# Tuning a nanobody against a Desulfovibrio transferase

The starting design is a nanobody modelled against an adenylyltransferase/cytidyltransferase family protein, possibly a single domain of it, from an unclassified Desulfovibrio.

Starting nanobody: QVQLVESGGGPVEAGGSLRLSCAASGRTSDLYAMAWFRQAPGKEREFLSVLRWSDGSTSIADSVKGRFTMSRDPAKITVYLQMNGLKPEDTAVYYCAASSVFGDDDDGGFFVIHDWGQGTQVTVSS

Target: MRIAMYPGTFDPLTNGHLSLIRRGCEVFDQIIVAVADNTPKRPLFSHEERVNMAREALKDEPRACVEPFSGLTVEYAAQRGAC

Computed backbone of the complex, before any changes:
Amino acid sequence: MRIAMYPGTFDPLTNGHLSLIRRGCEVFDQIIVAVADNTPKRPLFSHEERVNMAREALKDEPRACVEPFSGLTVEYAAQRGAC
Amino acid sequence: QVQLVESGGGPVEAGGSLRLSCAASGRTSDLYAMAWFRQAPGKEREFLSVLRWSDGSTSIADSVKGRFTMSRDPAKITVYLQMNGLKPEDTAVYYCAASSVFGDDDDGGFFVIHDWGQGTQVTVSS
């Protein structure tokens, strides 16, 4: 089973992001869409709002799941890849 | 795809030291990070440390901070885990992992994929 992570701010998840995720699902068995809490820019939406919008946008894609994270992307990617 | 080979495990007395190695080969040009984990019998796999390949910076889990350190030899595409002050509780299979980027940054991001080594056994006797 091949799992990939797609980290980002997703403020909000766009059709461009959706296109990349769906193309990624042609290569990987599962994609974890990892929504970052921290951003150097002031986001339009709260972290919870961005996660909820991403989950709604991906509700018809069973090969993708949405997860929130905080802190360094490299740490989260390493720890989550344990699964 | 990155292939990973761990080495340096074995028996060691409590209070002793070991240095684990993990050599990466294959498609290493997109290497993003390398990491160490361990799994003791009947327990879940535990994160220990991660090294960001771009600058060599490291982060160590609090449970082993002060005893374990991570480093690399970029010419050999190899990472190390120096383990000092070993305790029987450190007995586990130690795994190396590599994270690689996949995709085109111009398309608004990149995917992170992971590869795993087969593990090396560390056994700390009291």

Residues are numbered sequentially along each chain, not by an antibody scheme, and belong to the binder unless marked as the target's. All structures and outcomes here come from computation, not measurement.

The nanobody holds the helical stretch from target V74 to A82 with CDR1 residue Y32, CDR2 residues V50 and S59, CDR3 residue H114, and framework residues F37, F47 and W116. Elsewhere in CDR3, F102 covers target V27 and F28, D107 pairs with target R23, and F111, V112 and I113 lie along the target's first strand.

## 1. Y32F/D107Y

Y32F/D107Y is about as likely to bind as the starting design, by the model. F32 still rests against target V74 but lacks the hydroxyl that hydrogen-bonds to its backbone. Y107 gives up the salt bridge to target R23 while lying against target L20 and R23. Neither polar link seems essential in this pose, although the mutations could offset each other. The start remains the parent sequence, the best so far, from which the next variant is made.

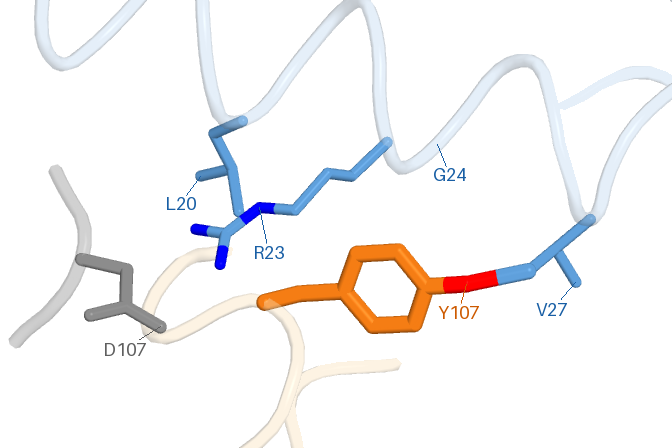
D107Y, with the old binder laid onto the new pose, the old side chain gray, the new one orange, and target L20, R23, G24 and V27 blue. Dashes in these pictures mark polar contacts in a single prediction; a bond that most other predictions lack is treated as absent in the text.

## 2. G108T/F110M

With G108T/F110M, the model finds binding far more likely. F110 only grazes the target's first strand, whereas M110 settles among target A4, Y6, L20, I21, G24 and I31. Flexible methionine plausibly enters this hydrophobic pocket more easily than a rigid ring. T108 loses the glycine's backbone hydrogen bond to target Y6.

The binder also repositions. F111 leaves target A4 and Y6, meets target P7 and pairs its backbone with target M5, while V112 reaches target F28. Both mutations enter the parent sequence.

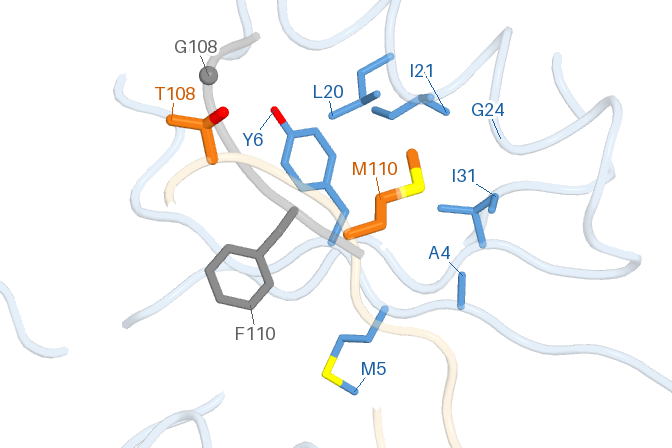
F110M and G108T with target A4, M5, Y6, L20, I21, G24 and I31.

## 3. R52G/I113G

R52G/I113G makes predicted binding far less likely and is dropped. Position 52 only brushes target V74 before and after. G113 keeps the backbone hydrogen bond to target I3 but loses isoleucine's packing against target I3, M5 and G81. The lost hydrophobic cover and glycine's flexibility are likely costs, though R52G may contribute too.

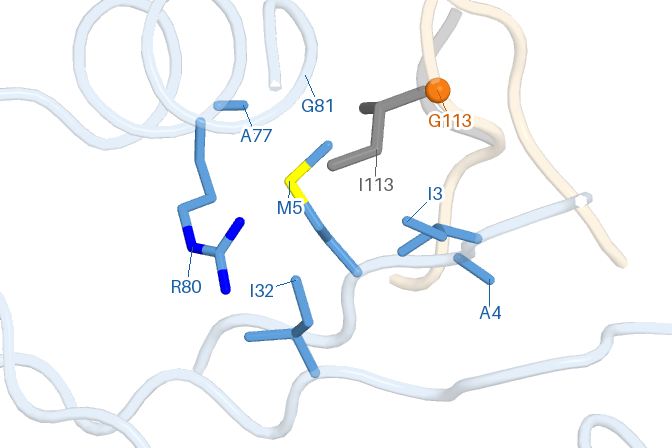
I113G among target I3, M5, A77, R80 and G81.

## 4. Y32F/F102L

The model rates Y32F/F102L far less likely to bind, so the parent sequence stands. F32 again loses the hydrogen bond to target V74. L102 reaches target F28 but no longer target V27, and M110 slips off target A4. Since Y32F is tolerated in variant 1, suspicion falls on the missing ring at 102, although that earlier test uses a different parent sequence.

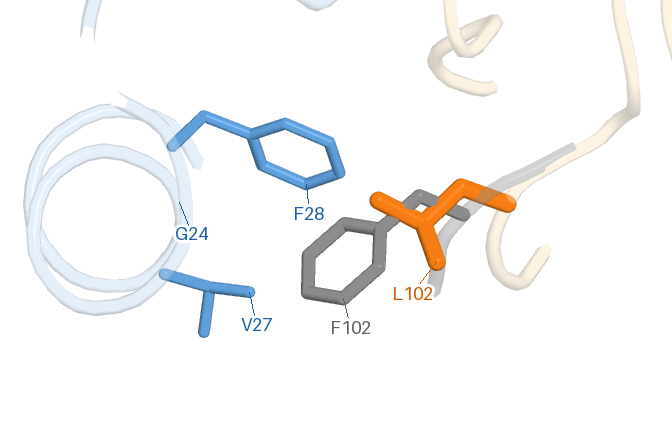
F102L beside target G24, V27 and F28.

## 5. S59I/F111Y

S59I/F111Y is more likely to bind, by the model, and becomes the parent sequence. I59 trades a hydrogen bond to target E75 for added nonpolar contact with target L72. Y111 does what phenylalanine does, pairing with the backbone of target M5 and leaning on target P7. Meanwhile V50 loses target E75 and M110 loses target A4. These contacts do not settle which mutation helps.

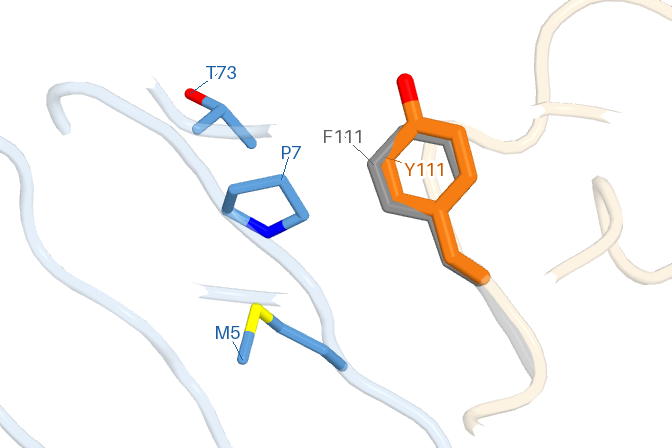
F111Y near target M5, P7 and T73.

## 6. Y32D/M110F/Y111Q/V112I

Y32D/M110F/Y111Q/V112I comes out far less likely to bind in the model and is discarded. It cannot be placed reliably on the target, so its contacts are unknown. The mutations remove the rings that meet target V74 and P7, replace the methionine in the pocket, and enlarge the side chain beside target F28. Any of these could matter.

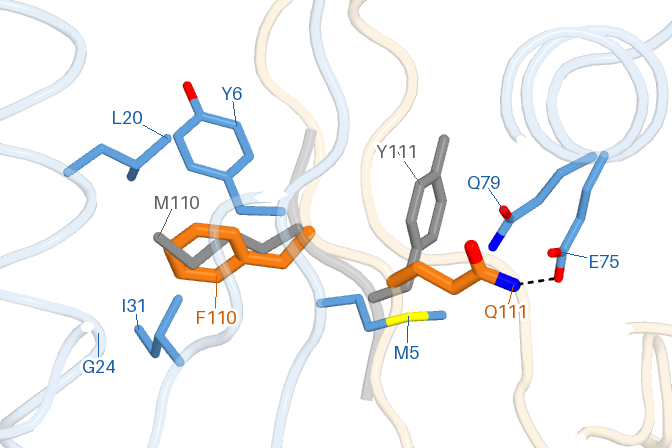
M110F and Y111Q with target M5, Y6, L20, G24, I31, E75 and Q79.

## 7. A33N/F102W

For A33N/F102W, binding is predicted to be less likely, and neither mutation is kept. N33 makes fuller contact with target V74 than alanine does, and W102 adds target G24 while retaining target V27 and F28. The contacts alone do not explain the decline. A polar amide against valine, or an oversized ring, may cost more than the added contact returns.

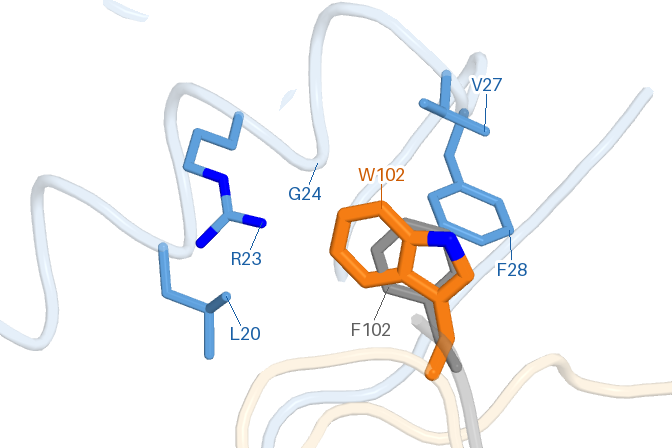
F102W with target L20, R23, G24, V27 and F28.

## 8. I59S/D104E

I59S/D104E leaves the modelled likelihood of binding essentially unchanged, and the parent sequence stays. S59 gives up target L72 and recovers its hydrogen bond to target E75, while V50 gains target V74 and E75. Neither acid at 104 holds a lasting contact. Serine and isoleucine appear interchangeable at 59, which indirectly points to F111Y as the useful mutation in variant 5.

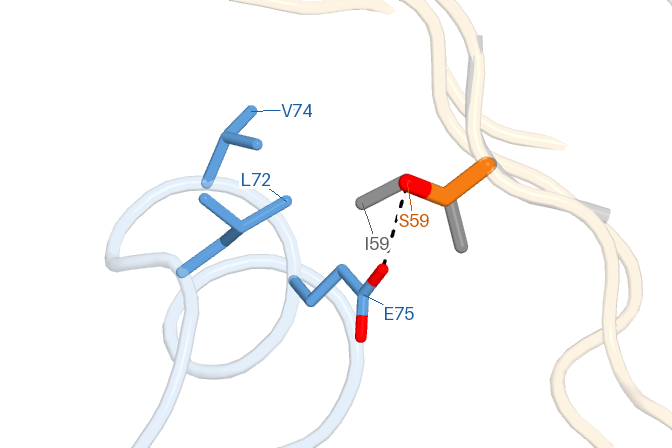
I59S beside target L72, V74 and E75.

## 9. Y32T/R52F

By the model, Y32T/R52F is far less likely to bind, and it is set aside. The short T32 loses both the packing and the hydrogen bond to target V74. F52 spreads over target V74, E75 and A78, but the binder moves, parting F37 from target A82, F47 from target A78 and I59 from target L72. The new ring apparently cannot replace a grip distributed along the helix.

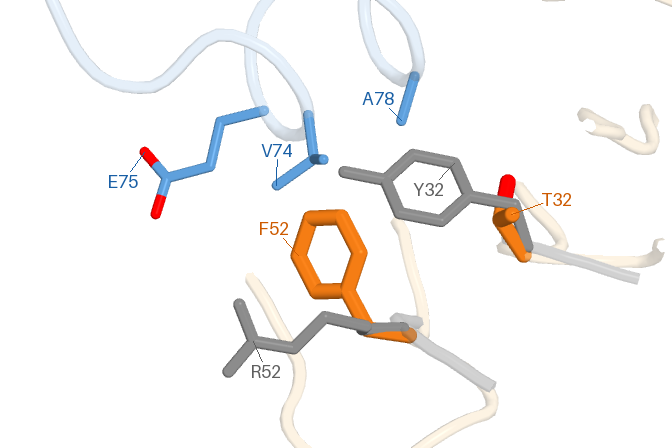
R52F and Y32T near target V74, E75 and A78, with the old binder laid onto the new pose.

## 10. Y32I/F102L

Predicted binding becomes far less likely with Y32I/F102L, which is not carried forward. No dependable arrangement of the complex emerges. In the parent sequence, Y32 holds target V74 and F102 covers target V27 and F28, so replacing both rings may loosen two separate anchors at once.

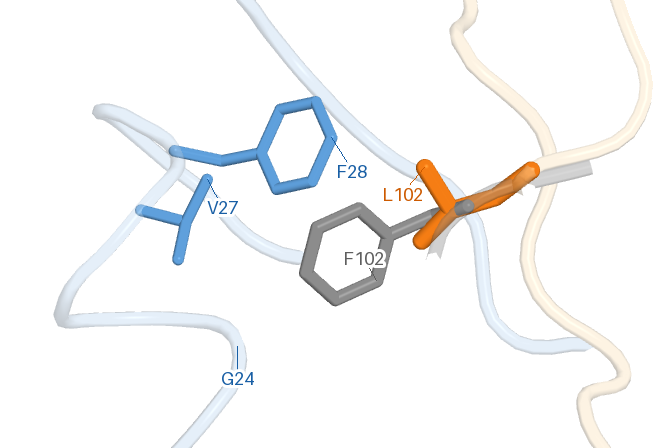
F102L shown with target G24, V27 and F28.

## 11. F102V/T108Y

The variant F102V/T108Y is less likely to bind according to the model, leaving the parent sequence in place. Like leucine, V102 keeps target F28 and loses target V27. Y108 only skims target Y6 and L20, whereas threonine sits against that leucine, and I113 gains target A77. The result again fits a preference for phenylalanine at 102, though T108Y may share the cost.

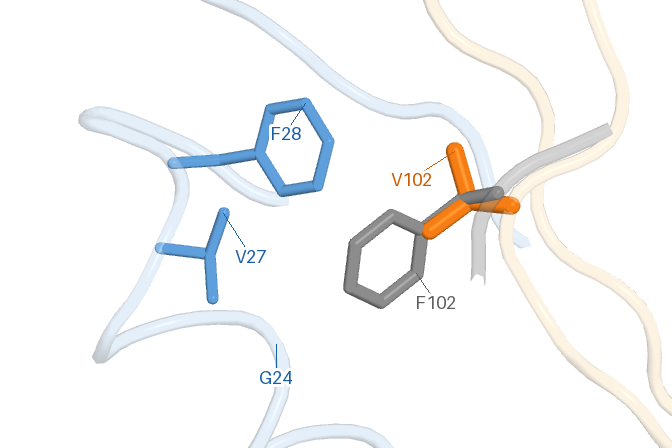
F102V next to target G24, V27 and F28.

## 12. A35I/V50S/V112M/H114V

The model judges A35I/V50S/V112M/H114V far less likely to bind, and all four mutations are dropped. The binder sits differently: M112 leaves target F28 for target T73, V74 and A77, and pairs with the backbone of target M5. I35 gains target V74, but S50 loses target A78, and V114 cannot make histidine's hydrogen bond to that alanine's backbone. Y32 also loses its hydrogen bond. New framework contacts with target Q79 seemingly do not compensate.

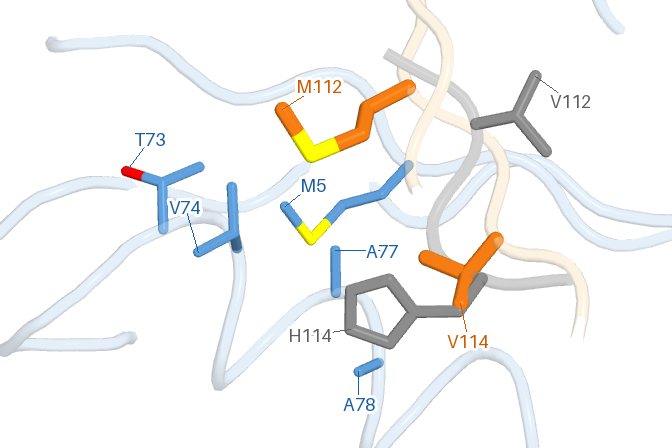
V112M and H114V with target M5, T73, V74, A77 and A78, the old binder overlaid on the new pose.

## 13. Y32L/Y111W

Y32L/Y111W is predicted to be less likely to bind and is not retained. W111 keeps its backbone pairing and extends its packing from target P7 to target M5, T73, V74 and A77. L32, however, loses the hydrogen bond and hardly reaches target V74. Either the loss at 32 outweighs the added contact, or tryptophan fits less well than its reach suggests.

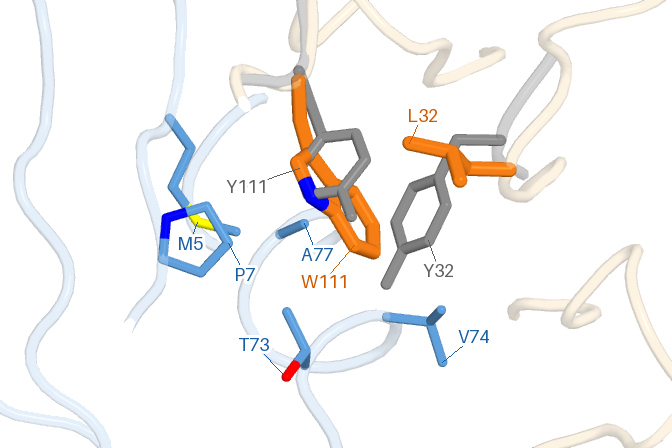
Y111W and Y32L among target M5, P7, T73, V74 and A77.

## 14. S54R/I59S/T108G/H114N

With S54R/I59S/T108G/H114N, the nanobody is more likely to bind, by the model, and this becomes the parent sequence. S59 restores the hydrogen bond to target E75, and V50 gains target V74 and E75, as in variant 8. The smaller N114 keeps the hydrogen bond to the backbone of target A78 and the contact with target G81. Packing against target A78 passes from residues 114 and 47 to F37.

Neither R54 nor G108 has a stable target partner, and no single mutation can take the credit. Still, a gain despite losing T108 suggests that M110 is the important change in variant 2.

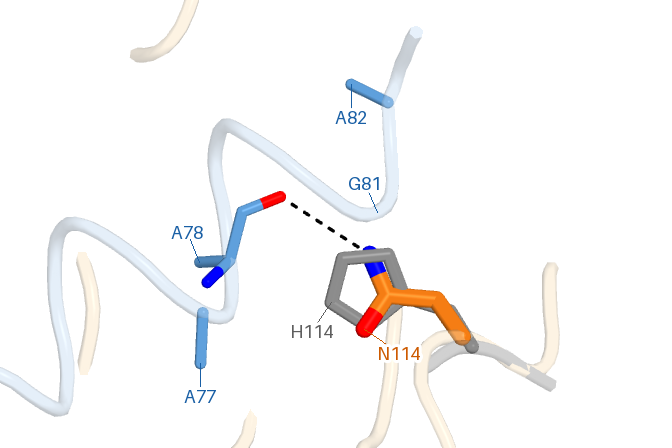
H114N beside target A77, A78, G81 and A82.

## 15. V50E/G109N

V50E/G109N is rejected as far less likely to bind in the model. E50 forms a hydrogen bond to the backbone of target V74 but loses valine's contacts with target E75 and A78. Y32, F37 and F47 each lose packing along the same helix, while position 109 stays at the fringe of the interface. A carboxylate probably suits this largely nonpolar patch poorly, especially beside the acidic target E75.

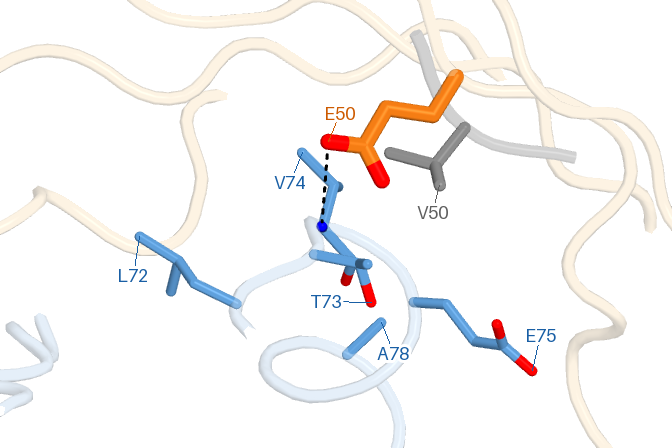
V50E near target L72, T73, V74, E75 and A78.

## 16. R52L/M110L

R52L/M110L makes binding far less likely, by the model, so the parent sequence holds. Position 52 remains marginal to the interface. L110 retains target Y6, L20 and I31 but loses target A4 and I21, and F102, D105 and I113 also shed contacts. Branched leucine may not reach as deeply as methionine. However, every variant that replaces R52 fares badly, so that mutation cannot be dismissed.

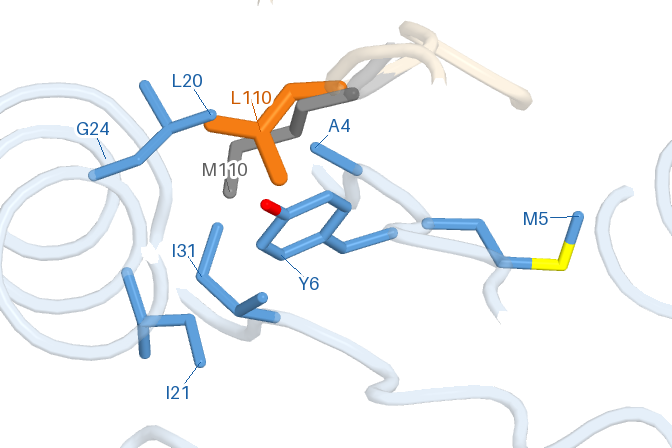
M110L among target A4, Y6, L20, I21, G24 and I31.

## 17. S59A/Y111H/I113S/N114L

The model finds S59A/Y111H/I113S/N114L far less likely to bind, and it is not adopted. Its position on the target is too uncertain to read contacts from. The mutations remove the side chains that hydrogen-bond to target E75 and A78, change the ring at target P7, and put a small polar residue where I113 meets target I3 and M5. That last change echoes variant 3, but its effect cannot be separated out.

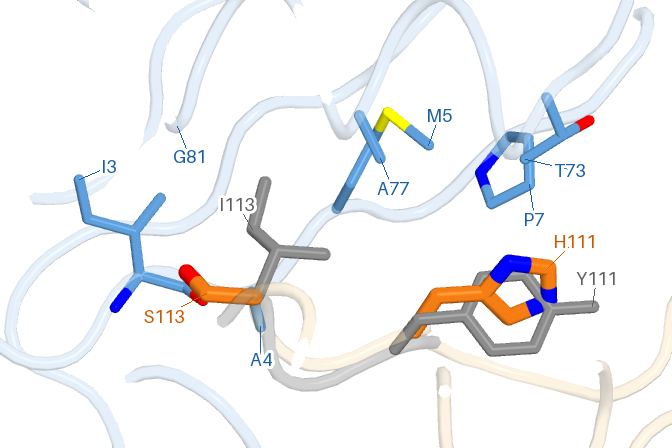
I113S and Y111H with target I3, M5, P7, T73, A77 and G81.

## The final design

The best design overall is variant 14, which differs from the start by S54R/F110M/F111Y/H114N. By the model it is far more likely to bind than the start, and its interface is predicted with confidence.

Final sequence: QVQLVESGGGPVEAGGSLRLSCAASGRTSDLYAMAWFRQAPGKEREFLSVLRWRDGSTSIADSVKGRFTMSRDPAKITVYLQMNGLKPEDTAVYYCAASSVFGDDDDGGMYVINDWGQGTQVTVSS

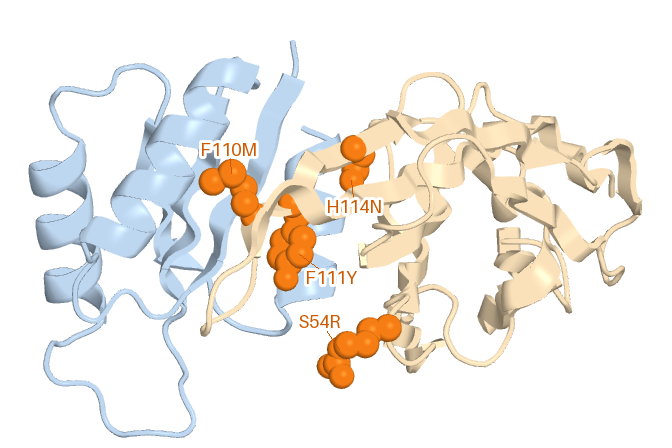
The whole final complex, with the target pale blue, the binder pale orange, and side chains that differ from the start as orange spheres.

## What this target wants from a binder

The predictions favor a CDR3 that pairs its backbone with the target's first strand, Y111 with target M5 and I113 with target I3, while covering the hydrophobic surfaces nearby. They favor flexible methionine at 110 for the pocket around target Y6, L20, I21 and I31, tyrosine at 111 against target P7, and a substantial nonpolar side chain at 113. Phenylalanine at 102 covers target V27 and F28, with V112 alongside.

Along the helix from target V74 to A82, the favored designs keep an aromatic residue at 32, a small hydrophobic one at 50, a hydrogen-bond donor at 114, and the framework rings F37, F47 and W116. Position 59 accepts serine or isoleucine.

The predictions argue against an acid at 50, a tiny side chain at 113, nonaromatic residues at 32, and replacing F102, M110 or R52, although contacts do not explain the arginine's role. Because mutations always come in groups here, each preference is an inference. Extra contact alone is a poor guide: variants carrying F52, W102, W111 or M112 touch more of the target at those positions, yet are predicted to be less likely to bind.